# A minibinder for UPF0235 protein AUJ27_03655

The target, UPF0235 protein AUJ27_03655 from the Patescibacteria group: MLLKFAHQLNKNNEVCLRLKINPGAPETKIKEILADADGNTIKIDIAAPADKGRANKEIIRFLAKEFEVLKNNIKIIKGAKEKIKLIKITK

The starting minibinder, 91 residues long: SSAELDAEIQYYIDATSTELQLAQKYLDRIPGNLRLAAKYRRLVKMQNAVNDEVDQEGNTEGQKAEIKAKLIVILAMSKALVAELKVAVAQ

Computed backbone of the complex, before any changes:
């Protein structure tokens, strides 16, 4: 489901993702990707609660696996404490 | 001591991150070398798995020593990959 963004990462050496997270879900998975005039929003269930940065750690773990990059190449650049987050992935 | 092990673990994590960032830059110059790209992806996967172990709460000193041993091996493999990539890029 993230192939388009993985292609952008490989071509541009970076990609920005807009996530809308649902924390406390039974498993981490992408629910849908909505494309609109402002870009793509990725709705994602997160198998971690929203407190103590646990959801953020799970987001980074999941994305590192999906994009095959080191965790420290993934930064939450906006919305660290919000359900809508901007994520920058570099290579 | 446990604090000393934490500092050493962080050192090896940072050192491997530096090597693999360099490896990725060389790979961008030889995009058709699937073998070396696969070695890079395998090392990223190995490092992320060890980083997951580091992030666990309650690691004993023995567990931290085992983590450090894994990180030393991964760093050595990462340096070897960079050396291999330098040769490949020069051809």
């Amino acid at each position: 489901m993230l192939l388009k963004f993985a292609h952008q990462l490989n071509k541009n050496n970076e990609v920005c993702l807009r996530l809308k997270i649902n924390p406390g879900a039974p498993e981490t998975k992408i629910k849908e990707i909505l494309a609109d005039a402002d870009g793509n929003t990725i709705k994602i269930d997160i198998a971690a609660p929203a407190d103590k940065g646990r959801a953020n750690k799970e987001i980074i773990r999941f994305l590192a696996k999906e994009f095959e990059v080191l965790k420290n190449n993934i930064k939450i650049i906006k919305g660290a404490k919000e359900k809508i987050k901007l994520i920058k992935i570099t290579k | 001591s446990s604090a000393e092990l934490d500092a050493e673990i962080q050192y090896y994590i940072d050192a491997t991150s530096t090597e693999l960032q360099l490896a990725q830059k060389y790979l961008d110059r030889i995009p058709g070398n699937l073998r070396l790209a696969a070695k890079y992806r395998r090392l990223v996967k190995m490092q992320n798995a060890v980083n997951d172990e580091v992030d666990q709460e309650g690691n004993t000193e023995g567990q931290k020593a085992e983590i450090k041993a894994k990180l030393i091996v991964i760093l050595a493999m990462s340096k070897a990959l960079v050396a291999e990539l330098k040769v490949a890029v020069a051809q």

The site centres on a target loop, E68, V69 and L70, and the helical residue K71 that follows it. Binder residues L20, V44 and Q47 lie against target L70, while binder N48 hydrogen-bonds to the target backbone. Binder R41 forms a salt bridge with target E68, as binder D52 and D55 do with target K71, and binder Q24 rests on target K91.

All structures and binding effects here are computed, not measured. Each mutant is made from, and compared with, the best design so far, called the working design.

## Around target K71 and K91

The binder mutant D52E is predicted to bind worse than the starting design. Aspartate pairs with target K71, whereas the glutamate mutant has no reliable placement on the target. The charge is unchanged, so the extra methylene may spoil the geometry of the pair.

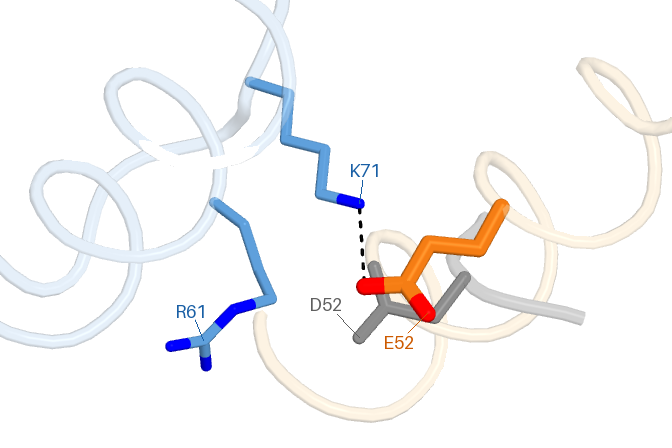
Binder mutation D52E, with the old side chain in gray, the new one in orange, and target R61 and K71 in blue. Only one of the repeated predictions is pictured each time, with dashes for its possible hydrogen bonds; the discussion ignores those that don't recur across predictions.

D28Q, in the binder's first helix, leaves predicted binding about the same and is not kept. D28 only grazes target N13 and K91, which suggests that its charge matters little, although the mutant's own contacts are uncertain.

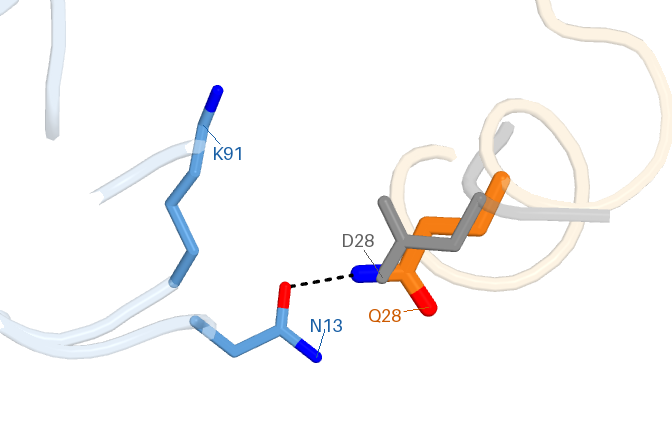
Binder mutation D28Q beside target N13 and K91.

The calculation disfavors D52S. Serine is short and neutral and cannot form the salt bridge to target K71, and no dependable pose emerges. Together with D52E, this suggests that both the charge and the length of aspartate matter.

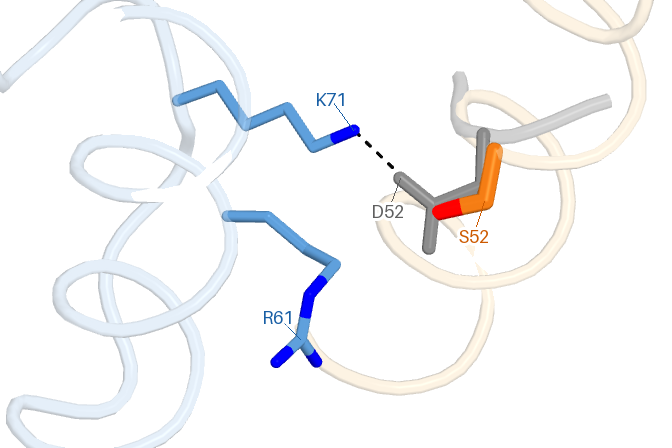
Binder mutation D52S with target R61 and K71.

## The target loop and its flanks

With V44A, the binder is predicted to bind worse. Valine, in the second helix, sits against target V69 and L70. Alanine probably covers too little of this nonpolar patch, though the modelled complex is too uncertain to confirm it.

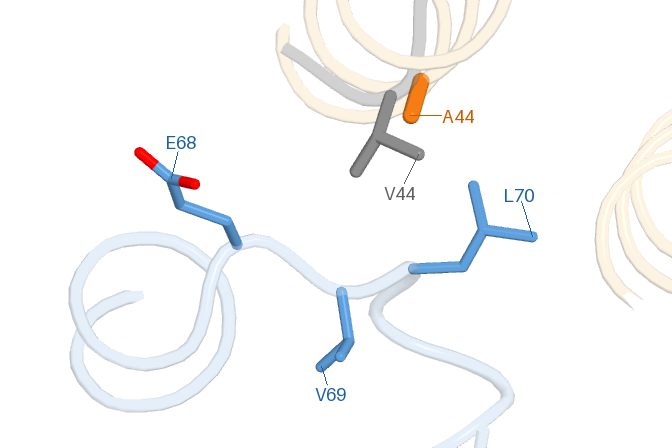
Binder mutation V44A opposite target E68, V69 and L70.

N51M is predicted to bind far better and becomes the working design. Farther along the second helix, asparagine only brushes target K71, while methionine packs against both K71 and N72. Lysine has a hydrocarbon stem beneath its charged tip, and a longer, nonpolar neighbour plausibly covers that stem better.

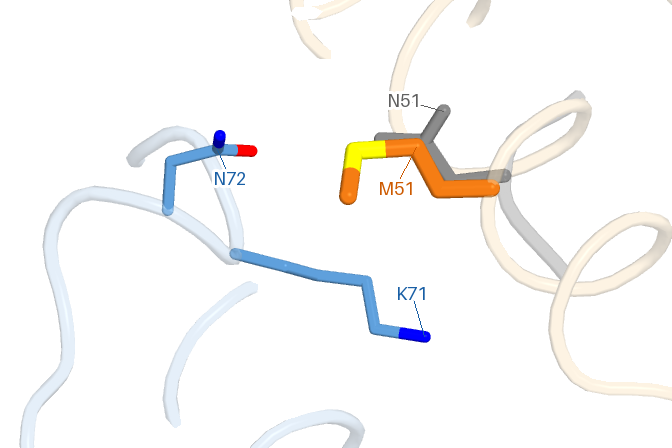
Binder mutation N51M next to target K71 and N72.

D28L is disfavored relative to this new working design. Leucine keeps the faint contact with target N13 and loses the one with K91. Since glutamine is tolerated here, the position may be exposed to water and better suited to a polar side chain.

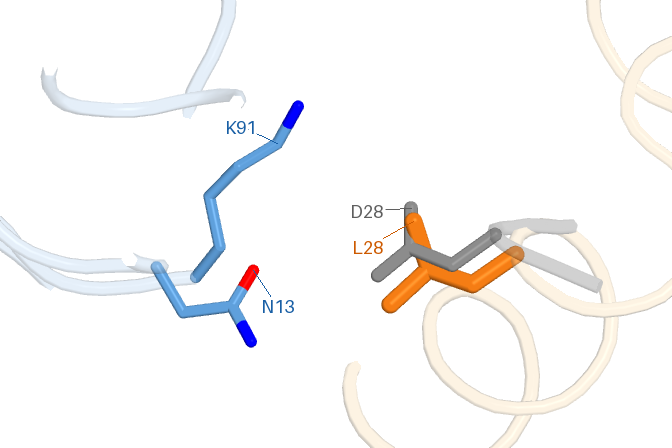
Binder mutation D28L with target N13 and K91.

Predicted binding is far worse for V44E. Valine's fit against target V69 and L70 gives way to a complex that cannot be modelled with confidence. A likely reason is the cost of stripping water from a carboxylate on a nonpolar surface, perhaps compounded by nearby target E68.

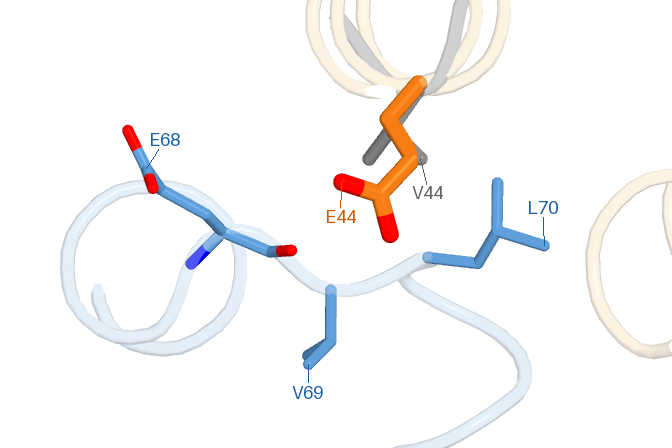
Binder mutation V44E, laid onto the earlier design's pose, with target E68, V69 and L70.

V44I makes no appreciable difference to the prediction, so valine stays. Isoleucine meets the same target residues, V69 and L70. The series at this position points to a need for a branched hydrophobic side chain, with no benefit from the extra carbon.

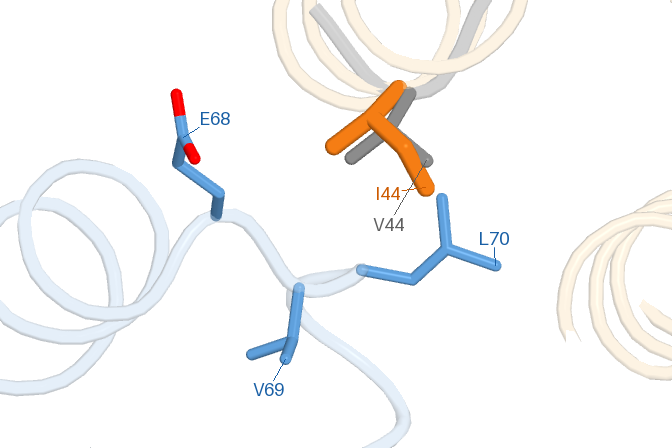
Binder mutation V44I facing target E68, V69 and L70.

## The target backbone and the polar rim

The double mutant Q21N and I74V is favored by the calculation, and both mutations are carried forward. In the first helix, Q21 skims target N73, and N21 skims L70 as well. Binder position 74, in the third helix, has no lasting target contact with either side chain. Elsewhere, binder D55 now packs against target K57, and binder loop residue E57 gains a salt bridge to target R54. A small shift in seating may explain the gain, but neither mutation can be credited alone.

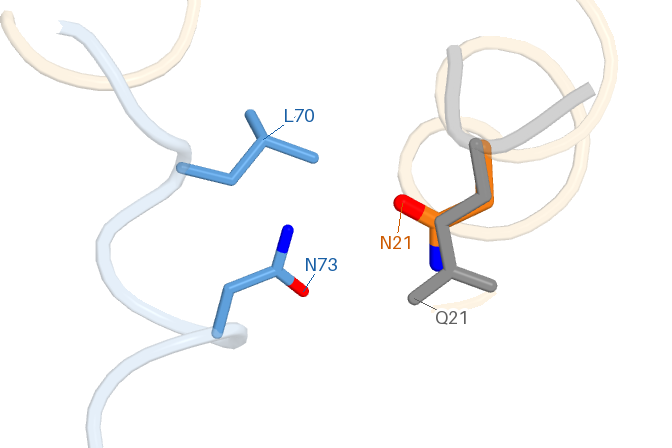
Binder mutation Q21N near target L70 and N73.

Combining N48T and E57K gives a binder predicted to bind far worse. In the working design, N48 hydrogen-bonds from the second helix to the backbone of target V69 and K71 and leans on L70, while binder E57 pairs with target R54. The mutant has no trustworthy pose. Threonine may fall short of the backbone, and lysine may repel the arginine, but their shares cannot be separated.

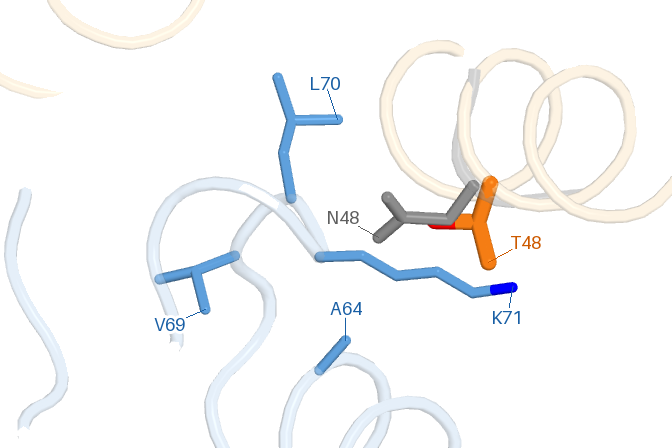
Binder mutation N48T with target A64, V69, L70 and K71.

N21R together with R41A is disfavored. Binder N21 lightly touches target L70 and N73, and by this stage R41, in the second helix, has only marginal contact with target E68. Neither replacement engages the target steadily. Binder M51 recovers its packing on target N72, which has lapsed in the working design. These modest changes do not clearly explain the loss.

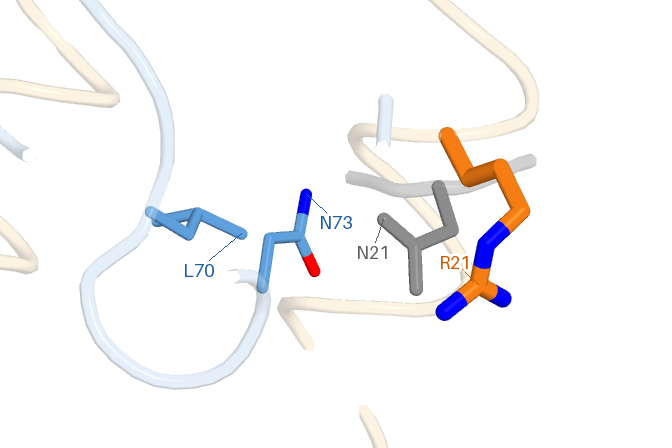
Binder mutation N21R with target L70 and N73.

E57L is predicted to bind worse. The binder loop gives up its salt bridge to target R54, and leucine finds no stable partner in exchange. Binder M51 again picks up target N72, apparently too little to offset the lost charge pair.

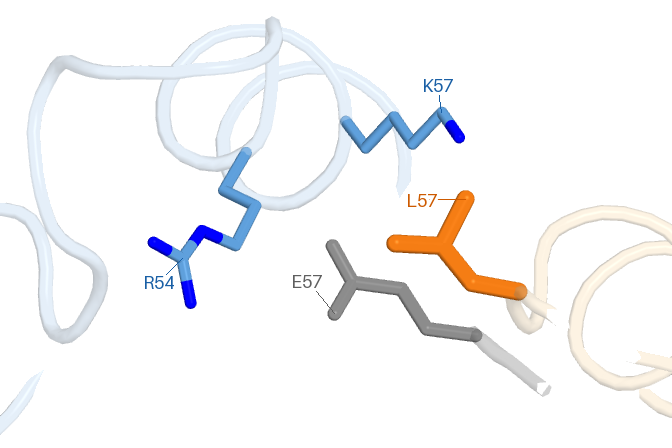
Binder mutation E57L with target R54 and K57.

The pair D14N and N48V is strongly disfavored by the calculation. Binder D14, in the first helix, scarcely reaches target N72, whereas N48 bonds to the backbone of target V69 and K71. The mutant cannot be placed reliably. Valine's side chain forms no hydrogen bonds, making it the likelier cause, though D14N may contribute.

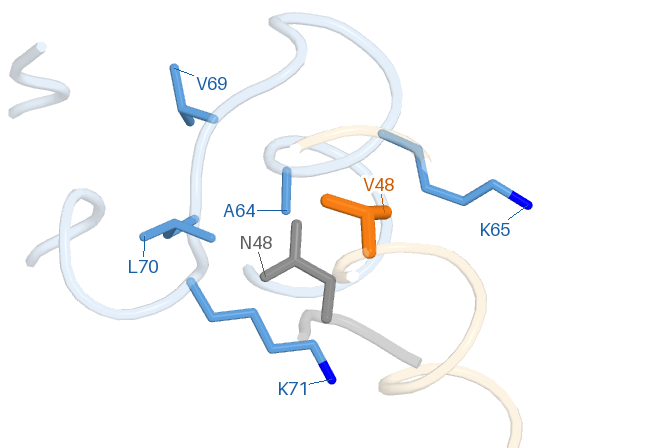
Binder mutation N48V with target A64, K65, V69, L70 and K71.

On its own, N48Q is predicted to bind far worse. Glutamine retains the amide that asparagine presents to target V69 and K71, yet yields no convincing pose. Backbone groups have little freedom to follow a partner, so an added methylene probably carries the amide out of register.

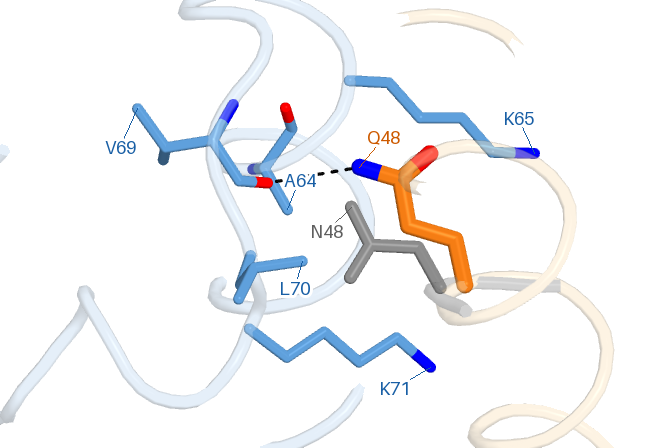
Binder mutation N48Q beside target A64, K65, V69, L70 and K71.

## The side chains of target R54, K71 and N72

For E57V, the calculation predicts worse binding. Like leucine, valine loses the salt bridge to target R54 and makes no persistent contact, while binder M51 regains target N72. The same result from differently shaped nonpolar residues suggests that the missing charge is responsible.

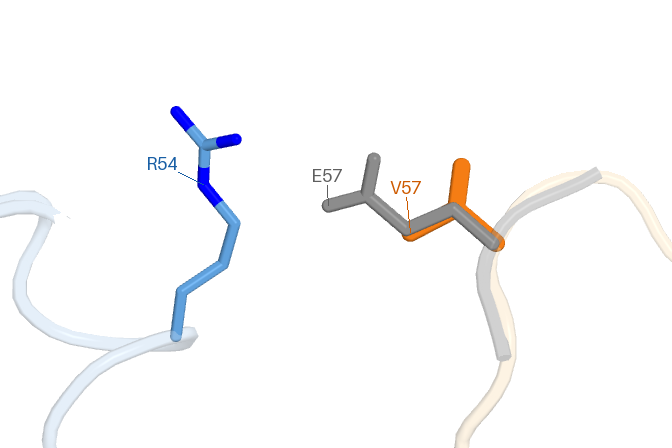
Binder mutation E57V with target R54.

M51H is predicted to bind better and enters the working design. Histidine packs against target K71 as methionine does, and binder D14 and S17 gain hydrogen bonds to target N72. The compact ring may keep the lysine covered while letting the first helix engage N72, in which case the benefit is indirect.

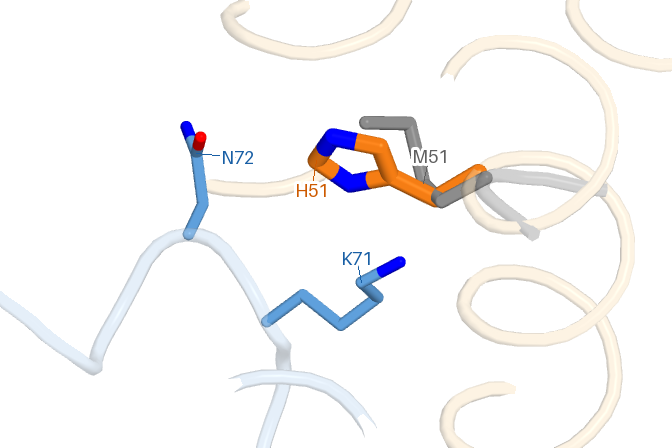
Binder mutation M51H beside target K71 and N72.

## The interface as a whole

The best design overall carries Q21N, N51H and I74V relative to the start. It is predicted to bind far better than the starting design, and its interface is modelled with confidence.

Its sequence: SSAELDAEIQYYIDATSTELNLAQKYLDRIPGNLRLAAKYRRLVKMQNAVHDEVDQEGNTEGQKAEIKAKLIVVLAMSKALVAELKVAVAQ

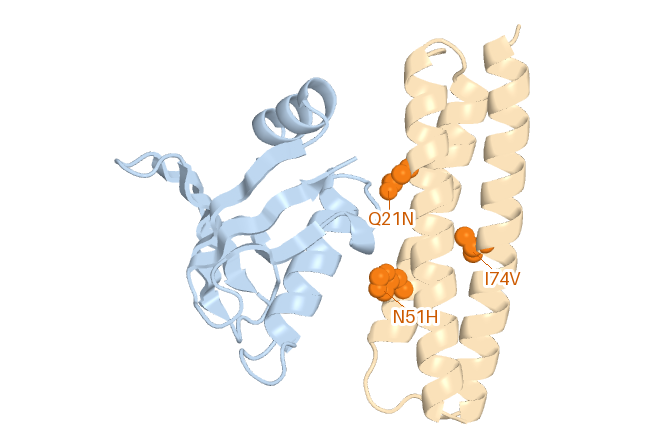
The whole final complex, with the target in pale blue, the binder in pale orange, and side chains that differ from the start as orange spheres.

Against this target, the predictions favor a closely fitted second helix. Binder position 44 calls for valine or isoleucine over target V69 and L70, with binder L20 and Q47 also covering L70. Position 48 calls for asparagine to meet the target backbone. Around target K71, the favored binder offers histidine, or less effectively methionine, at 51 for packing, with D52 and D55 supplying negative charge. At the rim, binder E57 pairs with target R54, and polar binder residues D14, S17 and N21 provide hydrogen bonds to target N72 and N73.

The calculations argue against alanine or glutamate at binder position 44, leucine at 28, and nonpolar replacements at 57. They also disfavor serine at 52 and any lengthening tried at N48 or D52, where even keeping the same functional group does not preserve predicted binding.